The target is a helix-turn-helix transcriptional regulator.

Target sequence: MQHRNLRAEMAREGITMVDLANFLNVRYATVNEKVNGKYRFYYDEALKIKNRFFPNQSLEYLFANDDSQSNTKESESHDYSAVR

Starting nanobody, numbered sequentially along the chain: EVQLVESGGGVVQPGGSLRLSCAASGFTISSFRMSWVRQAPGKGPEWVSSILKGSGLGLYADSVKGRFTISRDNSKNTLYLQMNSLRPEDTALYYCARDLYESFDLDYDYSSQGTLVTVSS

Structure prediction before any mutation:
Amino acid sequence: MQHRNLRAEMAREGITMVDLANFLNVRYATVNEKVNGKYRFYYDEALKIKNRFFPNQSLEYLFANDDSQSNTKESESHDYSAVR
Amino acid sequence: EVQLVESGGGVVQPGGSLRLSCAASGFTISSFRMSWVRQAPGKGPEWVSSILKGSGLGLYADSVKGRFTISRDNSKNTLYLQMNSLRPEDTALYYCARDLYESFDLDYDYSSQGTLVTVSS
């Protein structure tokens, strides 16, 4: 599951995995796996990314798995996914 | 032909300020992420700051955050680095670079020759 809109907006701005890793204070591998959809972002992480890098884009657009609705609730229960 | 020409280096006392300029030709500066990189004597290159191509948001290494400000003037096609509260450890050759963005990583495809900044009492 890829975050297609997040990846597109990162490319549009030239934002790298290292930029996100430094900003979130997490390992590069963790960010890479989350951006590529292997693991979900926690809600607070997604909100930090939106507010810092994409203030004019909605959270729902950036992190949608499809463009029709917000899917903001499920990532809170997946602490296991944040390790790798 | 792509060219980057930097200026503004010099000798300054600790706590002083300098503004570096990097004039670009052969491309539109706002179409690329642009960076400042420094190399201290006997050290490898160290990333200092970047400006994002769309938003113009500045990103900074922890060692310079709050002291340095990256900016650009699109009408002059010129990148700037305002360096305040300079410390001896900021002594280095400073150069600007055009970032080549591939697959969520950076490489530099063009860089300037560099301008020396010396911070000493």
């Amino acid at each position: 599951m890829q975050h297609r809109n997040l990846r597109a907006e990162m490319a549009r701005e030239g934002i790298t995995m290292v930029d996100l890793a430094n900003f979130l204070n997490v390992r590069y591998a963790t960010v890479n796996e989350k951006v590529n959809g292997k693991y979900r972002f926690y809600y607070d992480e997604a909100l930090k990314i939106k507010n810092r890098f994409f203030p004019n884009q909605s959270l729902e657009y950036l992190f949608a798995n499809d463009d029709s609705q917000s899917n903001t609730k499920e990532s809170e229960s997946h602490d296991y996914s944040a390790v790798r | 032909e792509v060219q980057l020409v930097e200026s503004g280096g010099g000798v300054v006392q600790p706590g002083g300020s300098l503004r570096l300029s990097c004039a670009a030709s052969g491309f539109t500066i706002s179409s690329f992420r642009m960076s400042w990189v420094r190399q201290a004597p006997g050290k490898g290159p160290e990333w200092v700051s970047s400006i994002l191509k769309g938003s113009g948001l500045g990103l900074y290494a922890d060692s310079v955050k709050g002291r340095f400000t990256i900016s650009r003037d699109n009408s002059k096609n010129t990148l700037y680095l305002q360096m305040n509260s300079l410390r001896p450890e900021d002594t280095a050759l400073y150069y600007c670079a055009r970032d080549l963005y591939e697959s969520f990583d950076l490489d530099y495809d063009y860089s300037s020759q560099g301008t020396l900044v010396t911070v000493s009492s």

All structures and outcomes here are computed predictions, and none has been tested experimentally.

## Candidate 1: Leu52Phe

Problem: The binder's Leu52 rests against the target's Glu13 and Ile15. What happens when Leu52Phe puts an aromatic ring there?

Solution: The candidate ranks lower, so the starting design remains the parent sequence. The prediction cannot place the variant reliably on the target, perhaps because the rigid ring is too bulky for leucine's space.

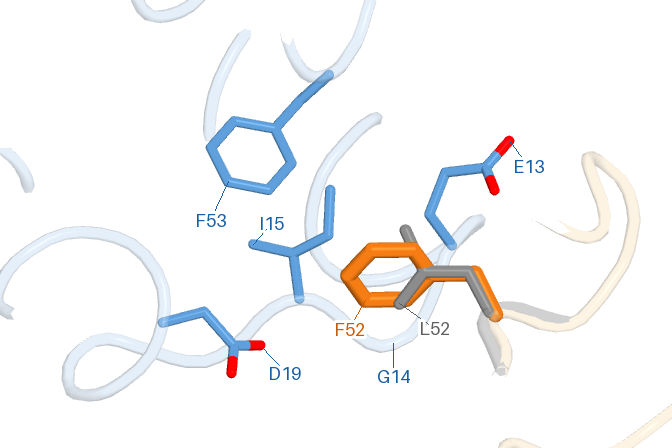
Leu52Phe overlaid on the parent's pose, with the old side chain in gray, the new one in orange and target residues including Glu13 and Ile15 in blue. Each close-up shows one of several predicted models, with close polar atoms joined by dashes; the description keeps to bonds found in a majority of the models.

## Candidate 2: Asp105Glu

Problem: Binder Asp105 only grazes target Thr16 and Tyr28. Asp105Glu keeps the charge and adds a methylene group. Does length matter?

Solution: The modelled interaction gets stronger, and Glu105 joins the parent sequence. It forms a hydrogen bond with Tyr28, probably because the longer side chain brings its carboxylate within reach.

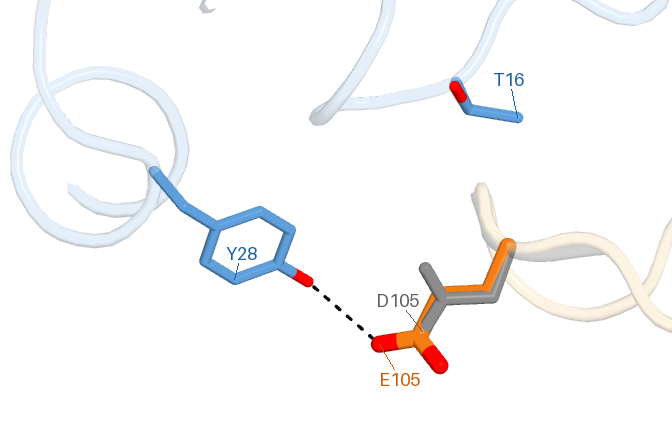
Asp105Glu beside target Thr16 and Tyr28.

## Candidate 3: Leu106Ile

Problem: Binder Leu106 lies against target Thr16. What comes of Leu106Ile, which moves the side chain's branch closer to the backbone?

Solution: The ranking is essentially unchanged, and the parent sequence stands. Ile106 makes only faint contact with Thr16, while binder Tyr101 gains a hydrogen bond to the backbone of target Met10. These shifts may cancel, or both may matter little.

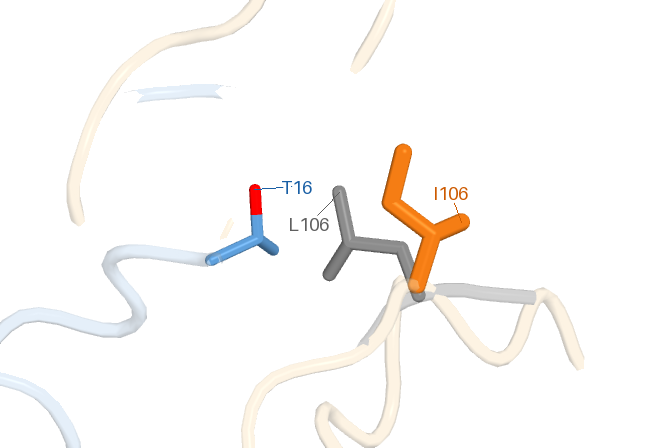
Leu106Ile next to target Thr16.

## Candidate 4: Gly58Tyr

Problem: The backbone of binder Gly58 hydrogen-bonds to target Arg52. How does the design respond when Gly58Tyr adds a large side chain?

Solution: It is a poorer predicted binder, so glycine stays. The backbone bond survives and binder Glu105 settles against target Tyr28, but binder Leu52 loses its packing with target Glu13. Glycine may permit a local backbone shape that suits tyrosine less well.

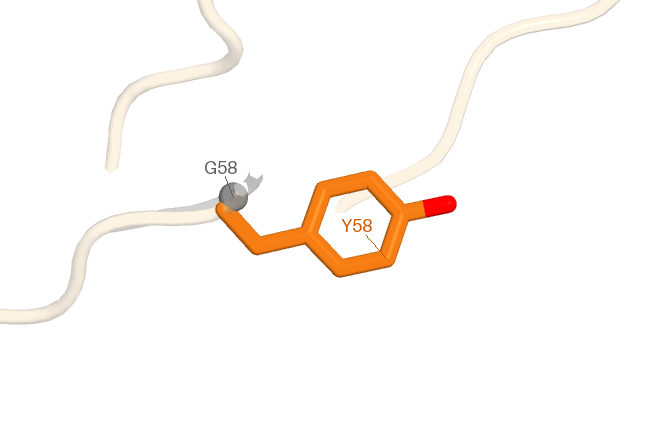
Gly58Tyr, with no target residue near enough to draw.

## Candidate 5: Gly58Ser

Problem: Gly58Ser puts a much smaller side chain on the same binder residue, whose backbone bonds to target Arg52. How does serine fare?

Solution: It comes out behind the parent sequence in the prediction and is dropped. Again the Arg52 bond remains, and again binder Leu52 loses its packing with target Glu13. Since small and large replacements both cost something, glycine's backbone freedom is a likelier explanation than size alone.

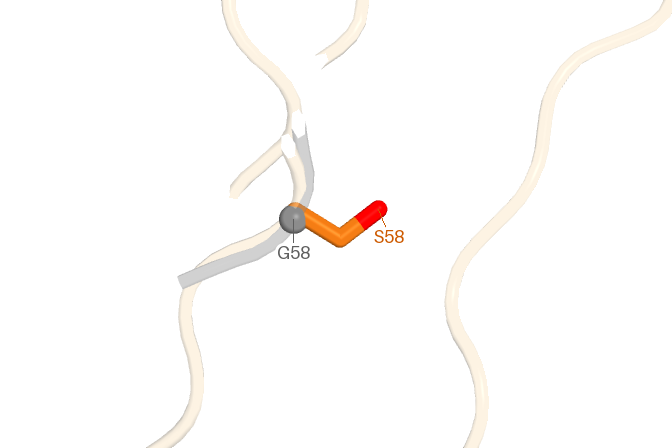
Gly58Ser, with no target residue within drawing distance.

## Candidate 6: Leu57Tyr

Problem: Binder Leu57 sits against target Arg52 and Phe53. What does Leu57Tyr do among these neighbors?

Solution: The modelled interface deteriorates sharply, and Leu57 is retained. No dependable binding arrangement emerges. Tyrosine can in principle stack with arginine or phenylalanine, but this site may lack room for its ring and hydroxyl.

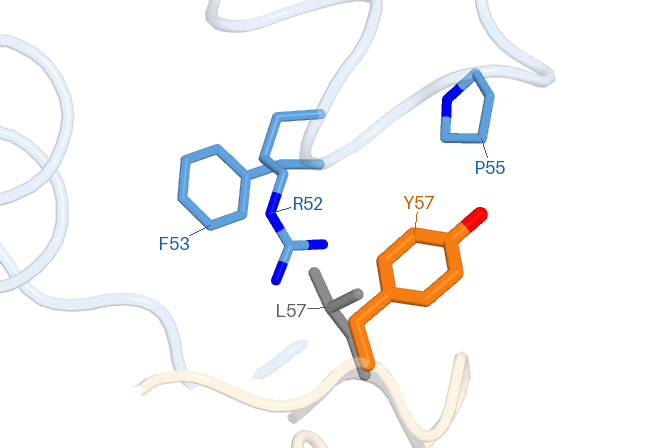
Leu57Tyr with target Arg52, Phe53 and Pro55.

## Candidate 7: Lys53Tyr

Problem: Binder Lys53 lies along target Arg12 and Glu13. Lys53Tyr trades a flexible, positive side chain for a neutral ring. Which does the prediction prefer?

Solution: The tyrosine candidate ranks lower and is set aside. Tyr53 contacts target Arg12, Glu13 and Gly14 and hydrogen-bonds to the backbone of Ala11, so the contacts alone do not explain the drop. Losing a positive charge near Glu13 is one possibility.

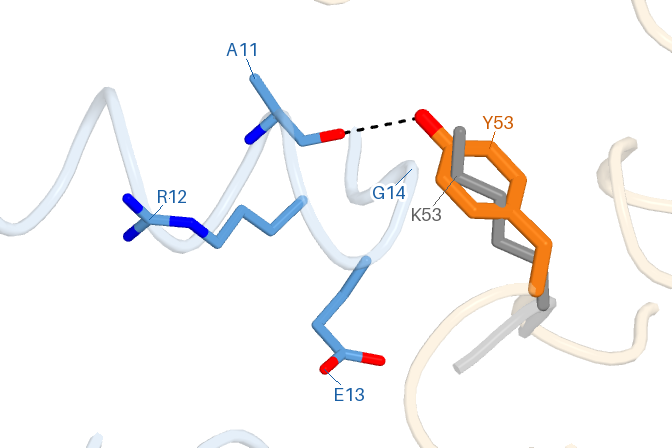
Lys53Tyr alongside target Ala11, Arg12, Glu13 and Gly14.

## Candidate 8: Leu52Asn and Phe104Lys

Problem: Binder Leu52 touches target Glu13 and Ile15. Binder Phe104 nestles among target Arg7, Met10 and Met17, with a backbone-to-backbone hydrogen bond to Met17. What follows when Leu52Asn and Phe104Lys make both positions polar?

Solution: The modelled interaction gets much weaker, and neither replacement is kept. The variant has no reliable placement on the target. Lost hydrophobic packing is a plausible cause, but this candidate cannot separate the two effects.

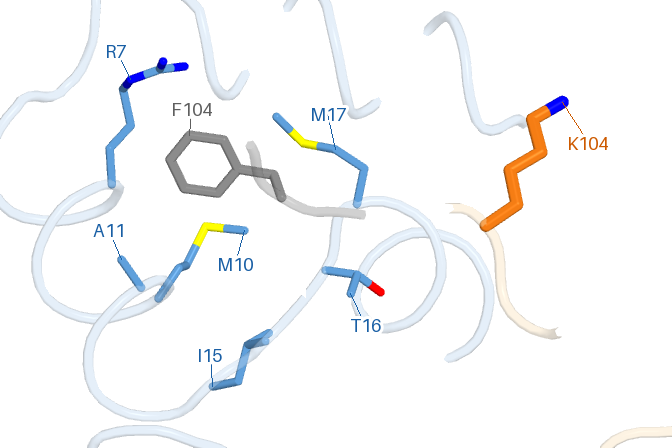
Phe104Lys overlaid on the parent's pose, near target Arg7, Met10 and Met17.

## Candidate 9: Ser103Asn

Problem: Binder Ser103 has no consistent contact with the target. Does swapping its hydroxyl for an amide, through Ser103Asn, change anything?

Solution: The candidate ranks higher and becomes the parent sequence. Asn103 has no lasting target contact either, so the contacts leave the gain unexplained. An influence on the loop that carries binder Phe104 and Glu105 is conceivable.

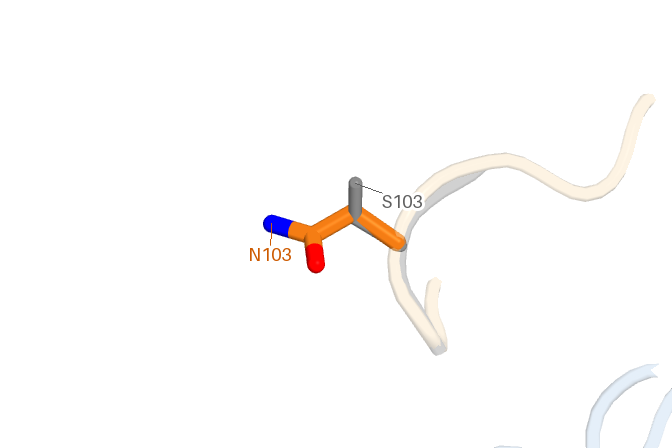
Ser103Asn, with no target residue close enough to show.

## Candidate 10: Gly54Ser

Problem: Binder Gly54 just brushes target Glu13. What is the effect of adding a small polar side chain with Gly54Ser?

Solution: The prediction puts it about level with the parent sequence, which keeps glycine. The backbone of Ser54 hydrogen-bonds to Glu13. A new hydrogen bond need not be a net gain, since polar groups generally give up water to form one.

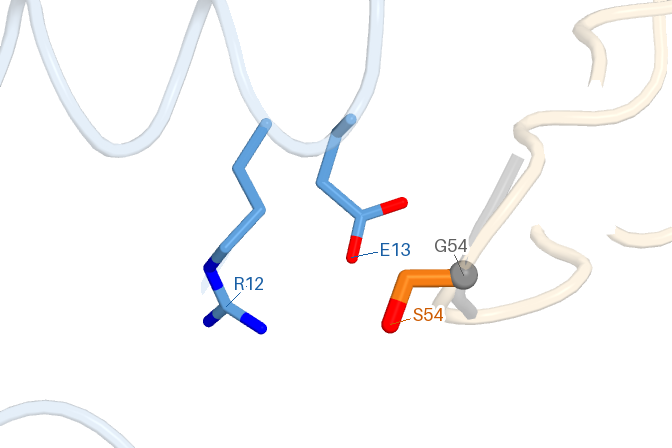
Gly54Ser near target Arg12 and Glu13.

## Candidate 11: Tyr101Ala and Leu106Ile

Problem: Binder Tyr101 covers target Ala11, Gly14, Ile15 and Thr16 and hydrogen-bonds to the Ile15 backbone, while binder Leu106 leans on Thr16. How do Tyr101Ala and Leu106Ile fare together?

Solution: The modelled interface improves, and both replacements enter the parent sequence. Ala101 touches only Gly14, and Ile106 scarcely reaches Thr16. Elsewhere, binder Leu59 now meets target Phe53, and binder Phe104 meets target Ala11.

Removing the ring may let the surrounding surfaces fit together better. Leu106Ile alone made little difference, which points toward alanine, but that comparison used an earlier parent sequence and the gain here belongs to the pair.

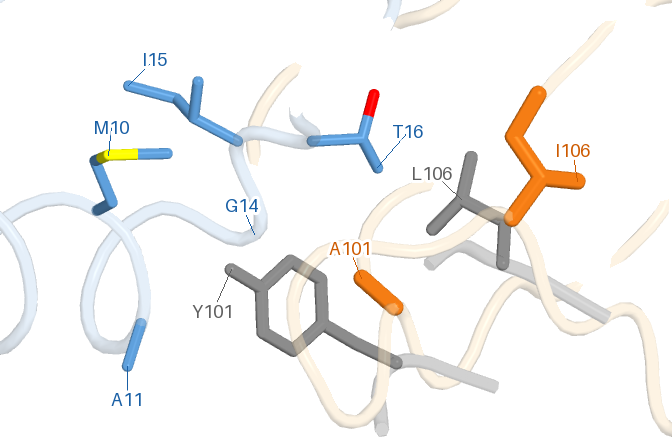
Tyr101Ala and Leu106Ile with target Ala11, Gly14, Ile15 and Thr16.

## Candidate 12: Leu52Asn

Problem: In the current parent sequence, binder Leu52 presses against target Ile15. What does Leu52Asn do on its own?

Solution: It gives a far poorer predicted binder and is discarded. The prediction finds no convincing way to seat it. Asparagine is close to leucine in size but polar, and the larger phenylalanine also fell behind, so Ile15 seems to suit a medium-sized aliphatic partner.

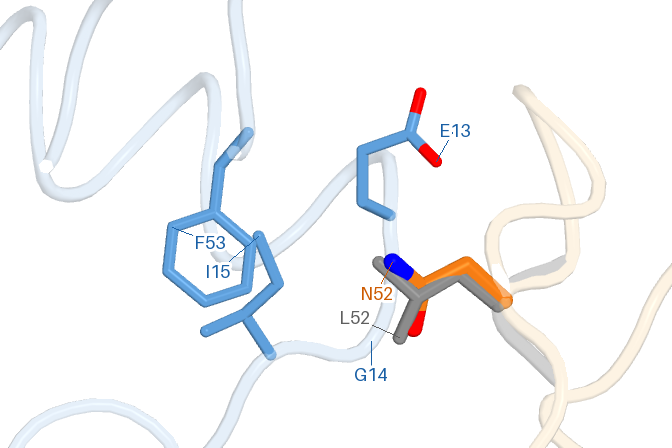
Leu52Asn overlaid on the parent's pose, beside target Glu13, Gly14, Ile15 and Phe53.

## Candidate 13: Ala101Phe

Problem: Binder Ala101 rests on target Gly14. What happens when Ala101Phe introduces a ring like the earlier tyrosine's, without the hydroxyl?

Solution: This candidate comes out far behind in the prediction, so alanine stays. Phe101 spreads across target Ala11, Gly14, Ile15 and Thr16 as tyrosine did, but lacks its hydrogen bond to Ile15. A ring here may hinder the fit of the wider interface, even while touching more of the target itself.

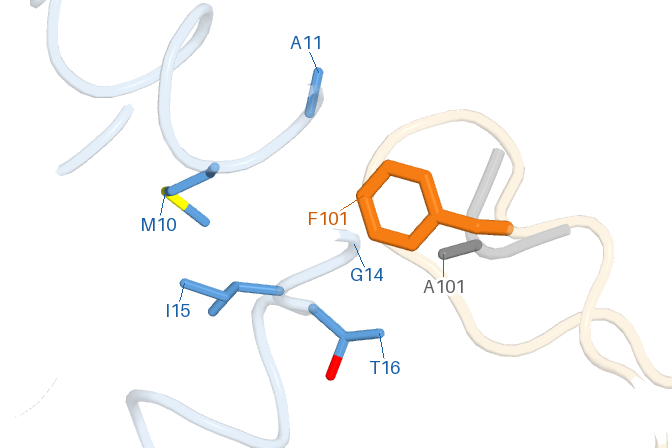
Ala101Phe facing target Ala11, Gly14, Ile15 and Thr16.

## Candidate 14: Gly54Asn

Problem: Binder Gly54 still makes only glancing contact with target Glu13. How does the amide introduced by Gly54Asn compare?

Solution: The modelled interaction holds steady, and the replacement is not adopted. Asn54 hydrogen-bonds to the backbone of target Arg12 and uses its own backbone to bond with Glu13. As with serine, the new bonds may merely repay the cost of displacing water.

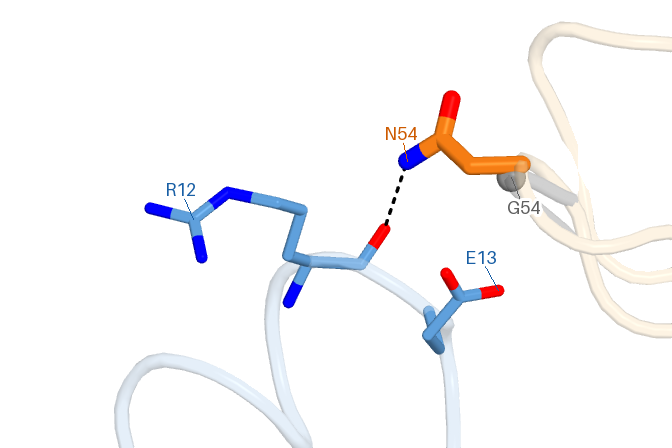
Gly54Asn beside target Arg12 and Glu13.

## Candidate 15: Ile106Val

Problem: Binder Ile106 lightly skims target Thr16. Does shortening it by a carbon, with Ile106Val, matter?

Solution: The two designs rank about equally, and Ile106 remains. Valine's contact with Thr16 is similarly faint. Leucine, isoleucine and valine appear largely interchangeable here, probably because the position is peripheral to the interface.

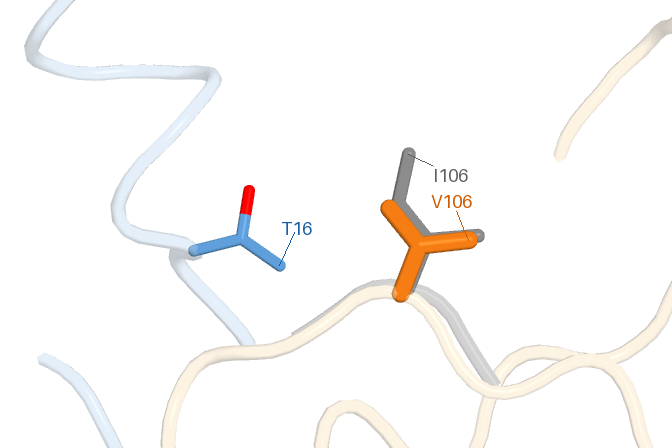
Ile106Val near target Thr16.

## Candidate 16: Ser55Val

Problem: Binder Ser55 hydrogen-bonds to target Glu13 through both its backbone and its side chain. What does the branched, nonpolar replacement Ser55Val bring?

Solution: The modelled interaction gets weaker, so serine is kept. Val55 loses those bonds and hardly meets Glu13. Valine has no hydroxyl to offer the carboxylate, and its branching may also obstruct the approach to the backbone.

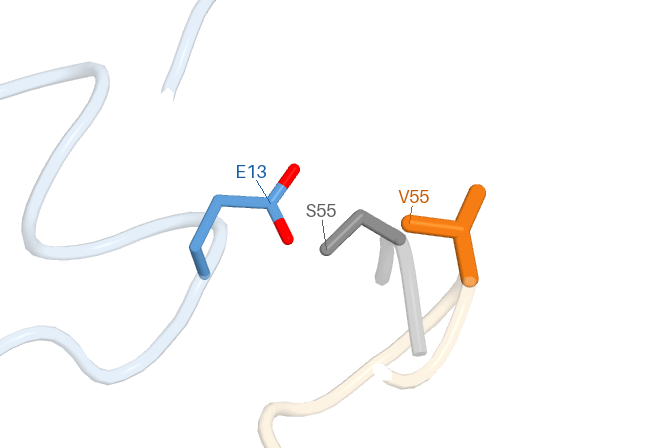
Ser55Val next to target Glu13.

## Candidate 17: Arg33Ser and Leu57Ile

Problem: Binder Arg33 forms a salt bridge with target Asp19 and a hydrogen bond to the backbone of target Gly14. Binder Leu57 contacts target Arg52 and Phe53. What is the combined effect of Arg33Ser and Leu57Ile?

Solution: The candidate ranks far lower, leaving the parent sequence unchanged. Its position on the target becomes uncertain. Short, neutral serine cannot make the salt bridge, and isoleucine may fit differently from leucine, so either replacement or both could be responsible.

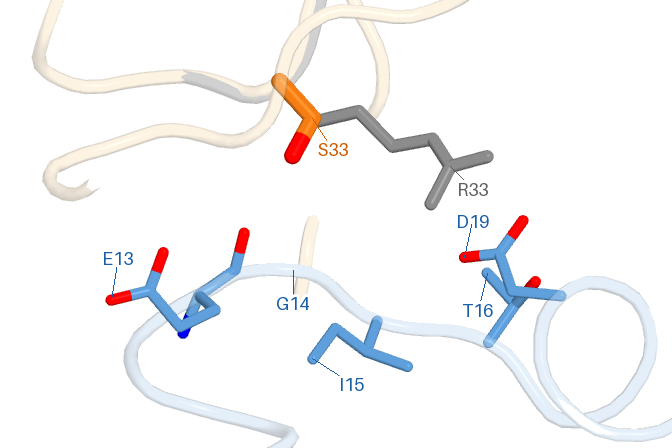
Arg33Ser overlaid on the parent's pose, with target residues including Gly14 and Asp19.

## What the predictions favor

The best design overall is candidate 11, which carries Tyr101Ala, Ser103Asn, Asp105Glu and Leu106Ile. It ranks far higher than the start, and its interface is predicted with confidence.

Final sequence: EVQLVESGGGVVQPGGSLRLSCAASGFTISSFRMSWVRQAPGKGPEWVSSILKGSGLGLYADSVKGRFTISRDNSKNTLYLQMNSLRPEDTALYYCARDLAENFEIDYDYSSQGTLVTVSS

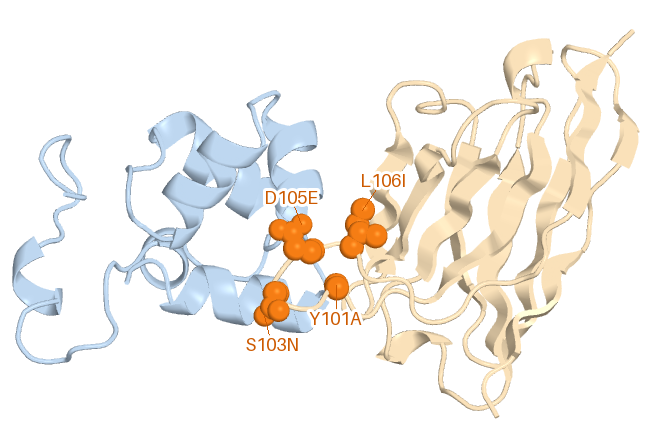
The whole final complex, with the target in pale blue, the binder in pale orange and side chains that differ from the start as orange spheres.

The predictions favor a binder that grips the target's Gly14 to Thr16 loop and the nearby helices with well-sized hydrophobic side chains. Binder Leu52 meets target Ile15, binder Leu57 meets target Arg52 and Phe53, and binder Leu59 meets target Asp19 and Phe53. Binder Phe104 lies among target Arg7, Met10, Ala11 and Met17.

Polar contacts complete the site. The target's Glu13 is best served by the binder's Ser55 hydroxyl with Lys53 nearby, and target Tyr28 by the long reach of binder Glu105. Binder Arg33 supplies a positive partner for target Asp19, although its importance, like that of Phe104, is inferred from contacts and a paired replacement.

Elsewhere on the binder, the predictions favor glycine at 58, a small alanine at 101 and, for unclear reasons, asparagine at 103. Position 54 tolerates small polar residues, and 106 accepts several aliphatic ones. They disfavor aromatic rings at 52, 53, 57 and 101, a polar amide at 52, an added side chain at 58 and a nonpolar replacement for Ser55.